Antibody variants against DNA gyrase subunit B

The starting design is an antibody Fv that has no settled position on its target, DNA gyrase subunit B from Enterobacteriaceae. All structures and outcomes here are computed predictions, with nothing measured experimentally.

Target sequence: MNTQKLLDTYMLVGAGLSRVKYEIFTGDEGSYAFITIYAYEPHFHIKGYDSLKLDETVDVRSQIEGHFADTYQ

Starting design: VH: QVQLVQSGAEVKKPGSSVKVSCKASGYTSTTPLVHWVRQAPGQGLEWMGEIFINIGLTDYNQRFKGRVTITADESTSTAYMELSSLRSEDTAVYYCARPTLEARLALDIWGQGTLVTVSS VL: DIVMTQTPLSLSVTPGQPASISCRSSQSLLDDDISSFPHWYLQKPGQSPQLLIYENSNRASGVPDRFSGSGSGTDFTLKISRVEAEDVGVYYCMQYVDRRITFGQGTKLEIK

Here is the predicted structure of the unmutated complex.
């Protein structure tokens, strides 16, 4: 059984209606974020999932905020 | 439109392993997520696991307990499912499937299925 | 894991008559307080499954309006207002709450 440790959770909200949750995990293959994308129309729902490999030499928050700005604005 | 094309049928002996491929072709605007689902003869659908092909992140149905390994080659848009220590009960059609962003996590794109027969 | 229980497991229906298939989940289908209503699939004989209804009540592209889904909480229903010969196959409900997929056992629909 592969064990992954959840380290932190970020919820980012853009100017529009987007809401994106980043769950930060660490495990045997390094650190990553599991991403849940939410939408409000036609009703509040999960639009999709995504993932992001994290660079362990860079501040986690900076990577998350940069990725959000580049991907989900 | 996106099509998922799987490798051909296989006949295997108990105790061996099988590796099924699933290649995406055509236009794609989907999440980087591929699922594997199997169906034994006369039986229902059973989810095996998933992979994010962009980073190789996997998650598995614990029923298979280390016998399944899902991998991907992003450069060829191909996912793979390997099942080891095969038993006769593993005789099934194996499907890959993907959600699209518009289907909101529903599996609306399915491969044609790969029959794996395990016989002694 | 969330168990999805379908009833009946088999239906034999006279053409033109309605059909109703129930799906009950062992716990709420909410994910992070968001409703992820079941998806419904039809597997026609010899074919891969195809999406029929997504998020409980939304018909997939090309699905006739005689198909409808409804329900809330843990009880969900797929209805066919007038069964036609092309509706033959096995119907599955499916959930994907908490990154785990489970299917109902399937309901086989036949024409009598």
């Amino acid at each position: 059984m592969n064990t992954q440790k959840l380290l932190d959770t970020y919820m980012l909200v853009g100017a529009g209606l987007s809401r994106v949750k980043y769950e930060i995990f660490t495990g045997d293959e390094g650190s990553y974020a599991f991403i849940t994308i939410y939408a409000y129309e036609p009703h509040f729902h999960i639009k999709g999932y995504d993932s992001l490999k994290l660079d362990e030499t860079v501040d986690v928050r900076s990577q998350i905020e940069g990725h959000f700005a580049d991907t989900y604005q | 439109q996106v099509q998922l094309v799987q490798s051909g049928a296989e006949v295997k002996k108990p105790g061996s392993s099988v590796k099924v491929s699933c290649k995406a072709s055509g236009y794609t605007s989907t999440t980087p997520l591929v699922h594997w689902v199997r169906q034994a003869p006369g039986q229902g659908l059973e989810w095996m696991g998933e992979i994010f092909i962009n980073i190789g992140l996997t998650d598995y149905n614990q029923r298979f307990k280390g016998r399944v390994t899902i991998t991907a080659d992003e450069s060829t848009s191909t996912a793979y499912m390997e099942l080891s220590s095969l038993r006769s009960e593993d005789t099934a059609v194996y499907y890959c499937a993907r959600p699209t962003l518009e289907a909101r996590l529903a599996l609306d794109i399915w491969g044609q299925g790969t029959l794996v027969t395990v016989s002694s | 894991d969330i168990v999805m229980t379908q009833t009946p497991l088999s239906l034999s229906v006279t053409p033109g008559q309605p059909a109703s298939i129930s799906c009950r989940s062992s716990q709420s289908l909410l994910d992070d307080d968001i409703s992820s209503f079941p998806h419904w699939y039809l597997q026609k004989p010899g074919q891969s499954p195809q999406l029929l209804i997504y998020e409980n009540s939304n018909r997939a592209s090309g699905v006739p309006d005689r198909f409808s889904g409804s329900g809330s909480g843990t009880d969900f229903t797929l209805k066919i207002s007038r069964v036609e010969a092309e509706d033959v196959g096995v119907y599955y409900c499916m959930q994907y709450v908490d990154r785990r997929i489970t299917f109902g056992q399937g309901t086989k629909l036949e024409i009598k």

Residues are numbered sequentially along each chain, not by an antibody scheme. Each candidate is made from, and compared with, the current lead, initially the starting design.

What does heavy-chain L105D/light-chain S36G do? The modelled interface is essentially unchanged, so the starting design remains the current lead. The edits put an acid in place of a leucine in CDR-H3 and remove a small polar side chain from CDR-L1. Neither design docks reliably, leaving no contacts to compare.

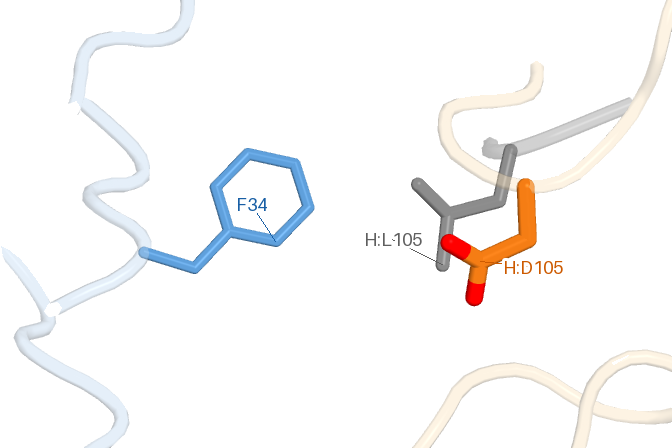
Heavy-chain L105D near target F34, with the old binder laid onto the new pose, the old side chain in gray, the new one in orange and the target in blue. Each close-up shows one of several predicted models, with close polar atoms joined by dashes; the text counts only contacts that most of the models share.

How does heavy-chain P32S/light-chain S36I fare? The modelled interface improves greatly, and this candidate becomes the current lead. A defined pose appears, in which heavy-chain S32 in CDR-H1 hydrogen-bonds to target S51 and light-chain I36 rests against target I46. Both target residues lie in strand structure. Pairing two isoleucines could anchor the light chain by burying nonpolar surface, although this comparison cannot divide the credit between the edits.

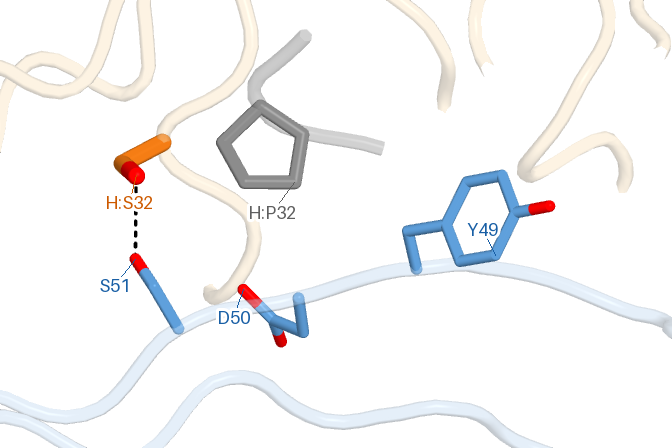
Heavy-chain P32S with target Y49, D50 and S51.

What happens with light-chain R99F in CDR-L3? The modelled interface deteriorates, and arginine stays. Both side chains lie against target F34 and Y49, so the contacts alone do not explain the difference. Arginine's flexible stem and flat, charged tip may fit these aromatic rings better than another ring does.

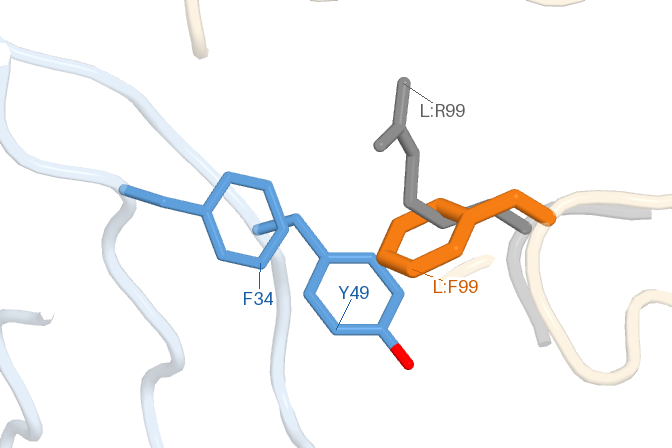
Light-chain R99F with target F34 and Y49.

What comes of heavy-chain R104Y/light-chain I34G? The modelled interface deteriorates sharply, and neither edit is kept. In the current lead, heavy-chain R104 in CDR-H3 meets target I37 and G48, while light-chain I34 in CDR-L1 nestles among target Y38, F44, H45 and I46. With tyrosine and glycine in their places, no reliable pose remains. A stiffer side chain in the heavy chain, lost hydrophobic bulk in the light chain, or both could be responsible.

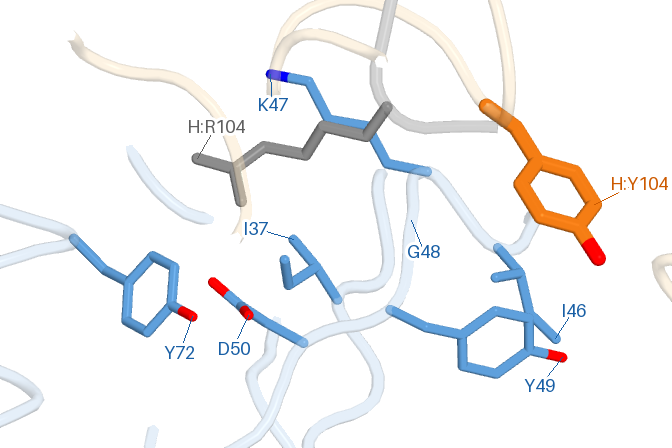
Heavy-chain R104Y with target I37, I46, K47, G48, Y49, D50 and Y72.

How does heavy-chain E102G/light-chain Y96F compare? This pair makes the modelled interface deteriorate and is set aside. Heavy-chain E102 in CDR-H3 only grazes target K47, and glycine only grazes target T71. Light-chain Y96 in CDR-L3 sits firmly against target Y49, whereas phenylalanine merely brushes target I46, K47 and Y49. Heavy-chain L105 also loses its packing against target I46. The tyrosine hydroxyl may help position its ring, or glycine may loosen CDR-H3.

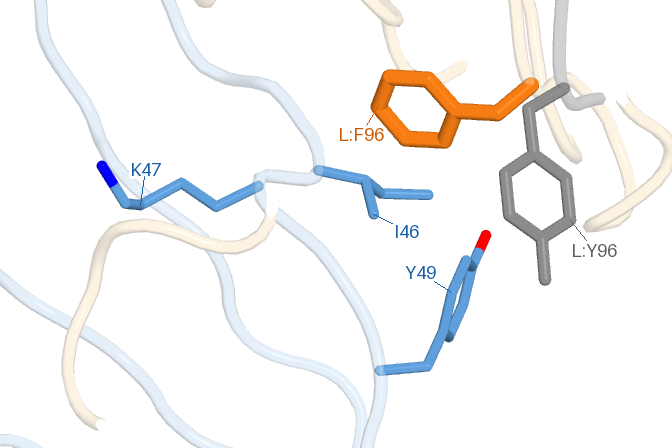
Light-chain Y96F with target I46, K47 and Y49.

What is the effect of heavy-chain F52T/light-chain F37L? The modelled interface deteriorates, leaving the current lead in place. Heavy-chain F52 in CDR-H2 spans target F34, Y49, D50 and S51, but threonine hardly reaches S51. Light-chain F37 in CDR-L1 covers target P42, H43 and H45, while leucine keeps only H45. Heavy-chain S32 and N54 also lose hydrogen bonds to target S51.

New contacts do form: heavy-chain L57 meets target Y32, heavy-chain R104 makes a salt bridge with target D50, and light-chain D98 makes a backbone hydrogen bond to target Y49. These apparently fail to make up for the lost bonds and broad aromatic coverage.

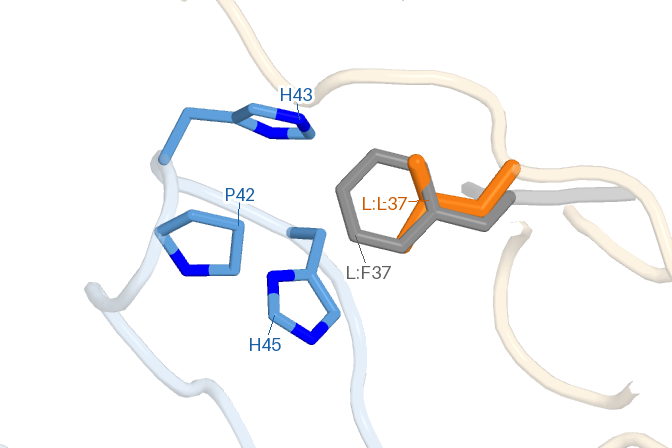
Light-chain F37L with target P42, H43 and H45.

What does reversing a charge with heavy-chain R104E do? The result is a poorer modelled interface, so arginine is retained. The binder adopts a different pose, where glutamate forms a salt bridge with target K21 and a hydrogen bond with target Y38, replacing arginine's packing against target I37 and G48. Attractive polar contacts need not mean a better design when the whole binder moves.

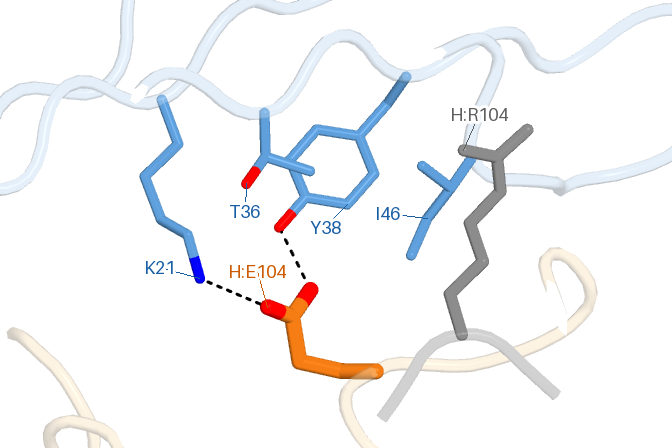
Heavy-chain R104E with target K21, T36, Y38 and I46, the old binder laid onto the new pose.

What about light-chain I34G alone? The modelled interface deteriorates severely, and the edit is dropped. Isoleucine's contacts with target Y38, F44, H45 and I46 vanish, and glycine makes no lasting contact. Light-chain D33 comes against target I46, but light-chain D31 loses both its packing there and its hydrogen bond to target Y49, and heavy-chain R104 leaves target I37. The isoleucine therefore seems to steady the interface beyond its own patch. Its removal could also be enough to explain the earlier result with heavy-chain R104Y.

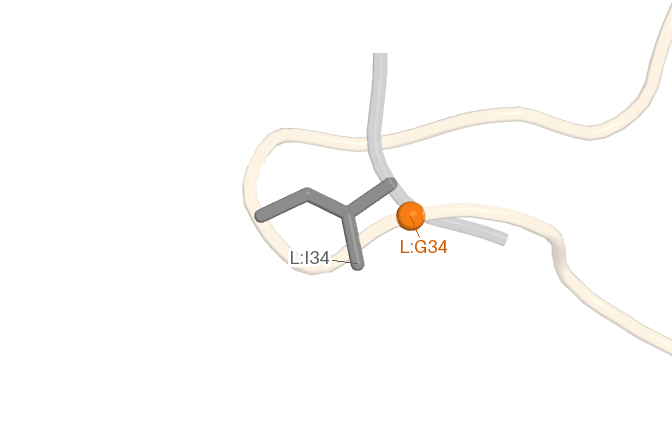
Light-chain I34G, with the old binder laid onto the new pose and no target residue near enough to draw.

Where does heavy-chain S32P/A103S take the design? It brings a large deterioration in the modelled interface and is not carried forward. Proline gives up serine's hydrogen bond to target S51 and only skims target D50 and S51. Heavy-chain position 103 in CDR-H3 has no stable contact with either side chain, yet its neighbours suffer: R104 loses target I37 and G48, and L105 loses target K47. That pattern suggests a disturbed CDR-H3, though the paired edits leave the cause open.

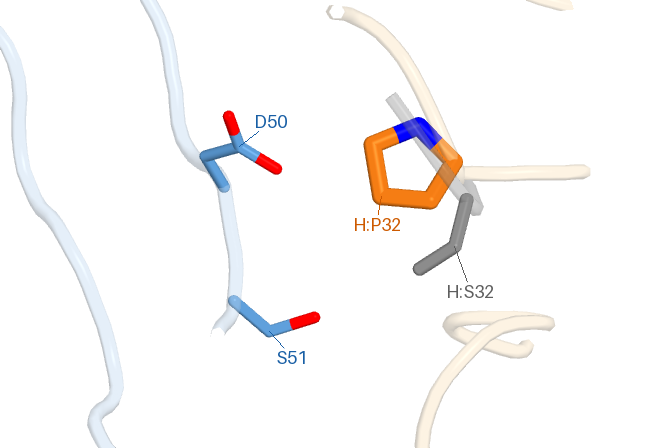
Heavy-chain S32P with target D50 and S51.

What follows from heavy-chain D108A/light-chain N58E? The modelled interface improves, and both edits enter the current lead. One removes an acid from CDR-H3, and the other adds an acid to CDR-L2. Neither position touches the target consistently before or after, so direct contacts do not explain the gain. An effect on loop shape or charge distribution is possible.

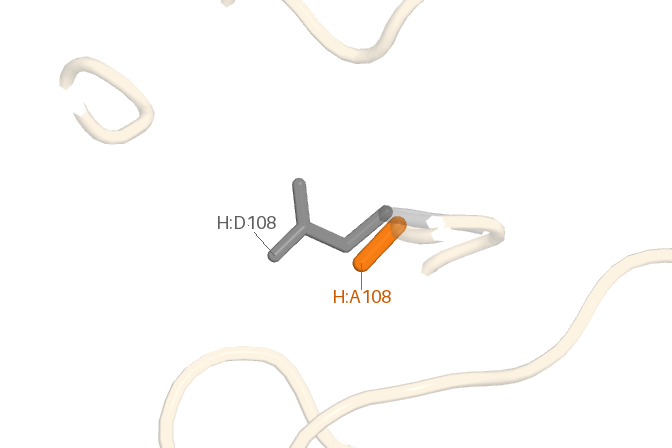
Heavy-chain D108A, with no target residue near enough to draw.

How does the design respond to heavy-chain T31S/light-chain I34G? Its modelled interface deteriorates, and the current lead stands. Heavy-chain T31 in CDR-H1 rests on target D50, whereas the smaller serine only brushes target Y49 and D50. Light-chain G34 keeps just a faint touch on target F44 from the patch that isoleucine covers. Light-chain S35 loses its packing against target H45, and heavy-chain S32 loses a hydrogen bond to target D50. Light-chain D33 gains a salt bridge with target K21, plus packing and a hydrogen bond with target Y38, but these seem insufficient to compensate.

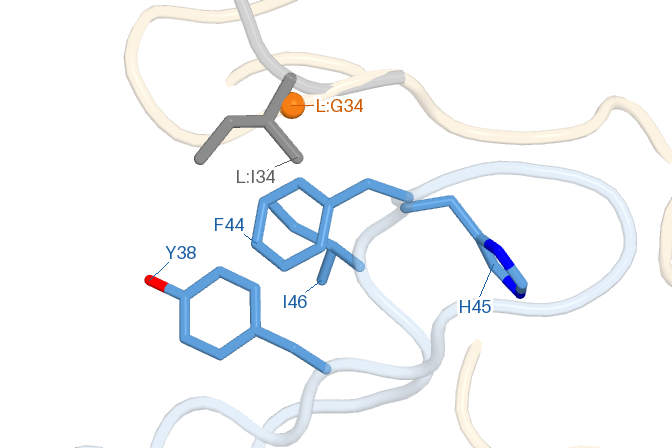
Light-chain I34G with target Y38, F44, H45 and I46.

What does light-chain S35E in CDR-L1 bring? The modelled interface holds about level, and serine stays. Glutamate trades serine's packing against target H45 for packing and a hydrogen bond with target H43, while heavy-chain S32 loses its bond to target D50. The backbone-to-backbone hydrogen bond between light-chain position 35 and target I46 survives, which may explain why the side chain can change.

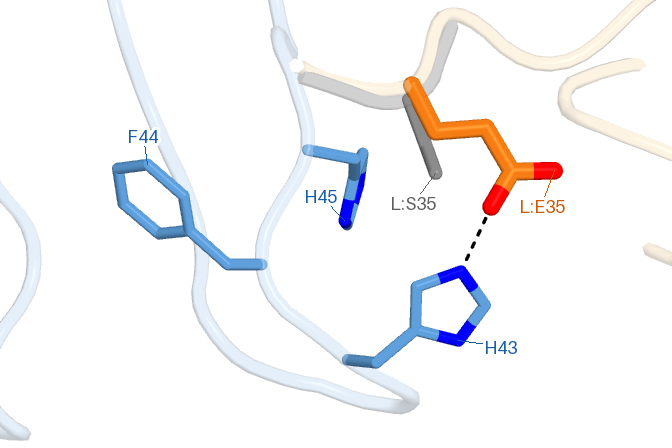
Light-chain S35E with target H43, F44 and H45.

What about heavy-chain S32P alone? The modelled interface improves, making this candidate the current lead. Serine's hydrogen bonds to target D50 and S51 give way to glancing contacts, so the gain has no evident source in the contacts. Proline may hold CDR-H1 in a useful shape. The result casts suspicion on A103S in the earlier heavy-chain pair, although that candidate lacks heavy-chain D108A/light-chain N58E.

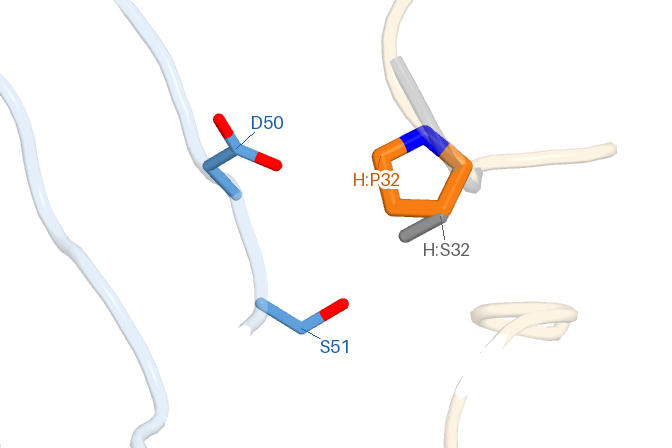
Heavy-chain S32P with target D50 and S51.

How does heavy-chain F52L/light-chain S35V turn out? There is little change in the modelled interface, and neither edit is adopted. Leucine keeps phenylalanine's contacts with target F34 and S51 but not Y49 and D50, while heavy-chain P32 settles against target D50. Valine preserves serine's packing against target H45 and backbone bond to target I46, and adds target H43. These nonpolar replacements appear tolerable, at least together.

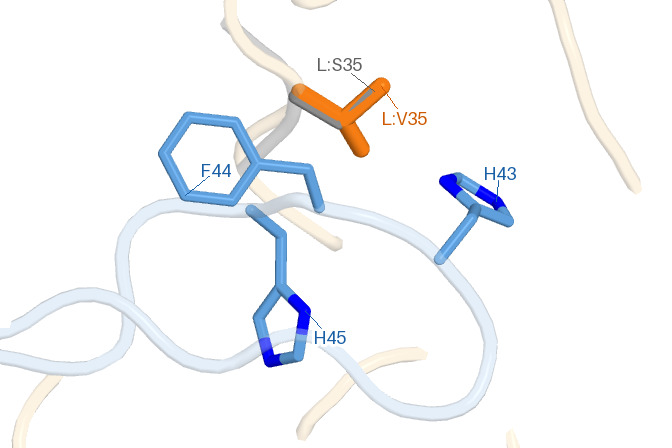
Light-chain S35V with target H43, F44 and H45.

What results from heavy-chain F52K/light-chain D31M? The modelled interface deteriorates steeply, so the current lead is kept. Lysine retains target F34 and S51 while losing Y49 and D50, and light-chain R99 also loses target Y49. In CDR-L1, methionine lies against target I46 just as aspartate does. Since lysine reaches the same residues as the tolerated leucine, its charge beside an aromatic surface may be the problem, but the light-chain edit could also contribute.

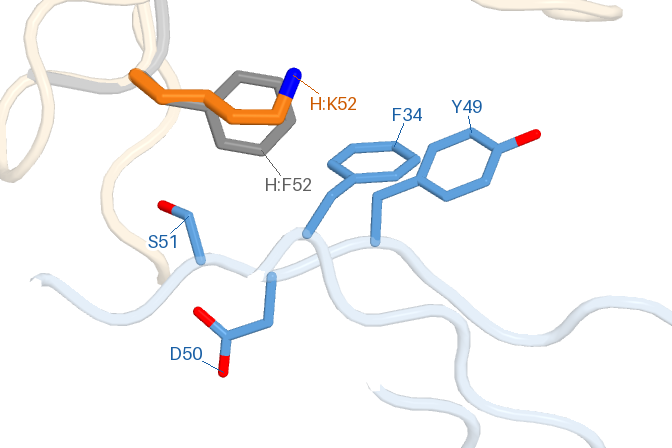
Heavy-chain F52K with target F34, Y49, D50 and S51.

The best design overall is the candidate made by heavy-chain S32P alone. With the original proline restored, it differs from the start by heavy-chain D108A and light-chain S36I/N58E, and its modelled interface is confidently placed and greatly improved.

Final design: VH: QVQLVQSGAEVKKPGSSVKVSCKASGYTSTTPLVHWVRQAPGQGLEWMGEIFINIGLTDYNQRFKGRVTITADESTSTAYMELSSLRSEDTAVYYCARPTLEARLALAIWGQGTLVTVSS VL: DIVMTQTPLSLSVTPGQPASISCRSSQSLLDDDISIFPHWYLQKPGQSPQLLIYENSERASGVPDRFSGSGSGTDFTLKISRVEAEDVGVYYCMQYVDRRITFGQGTKLEIK

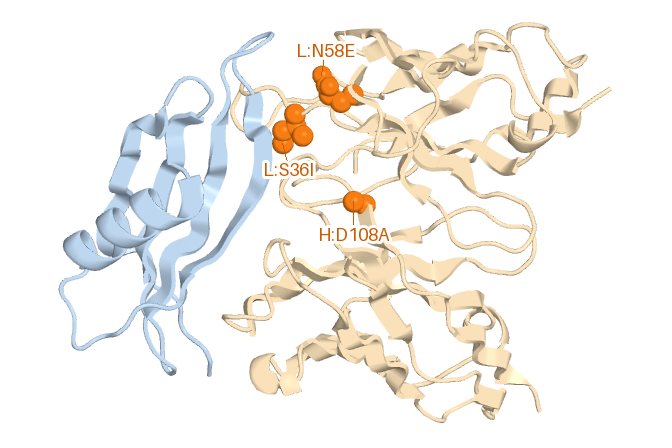
The whole final complex, with the target in pale blue, the binder in pale orange and side chains that differ from the start as orange spheres.

Against this target, the predictions favor nonpolar and aromatic coverage of the strand from H45 to K53 and its surroundings. On the light chain, the clearest need is hydrophobic bulk at I34, against target Y38, F44, H45 and I46. Light-chain I36 on target I46 probably helps establish the pose, though that edit is never tested alone. The favored light chain also has aromatic F37 over target P42, H43 and H45, Y96 on target Y49, R99 on target F34 and Y49, and acidic E55 in a salt bridge with target K47. Its position 35 bonds through the backbone and accepts varied side chains.

On the heavy chain, the predictions favor phenylalanine, or perhaps leucine, at position 52 against target F34 and S51. Nearby, heavy-chain N54 hydrogen-bonds to target S51, while heavy-chain I55 and L57 cover target Y32 and F34. Heavy-chain R104 and L105 together cover target I37 and I46 through Y49. Heavy-chain P32 and the pairing of heavy-chain A108 with light-chain E58 are preferred despite little direct contact.

The predictions argue against light-chain I34G, light-chain R99F and heavy-chain R104E. Less certainly, because these come in pairs, they disfavor threonine or lysine at heavy-chain position 52 and serine at heavy-chain position 103. Overall, they favor preserving close packing over trading it for new salt bridges or hydrogen bonds.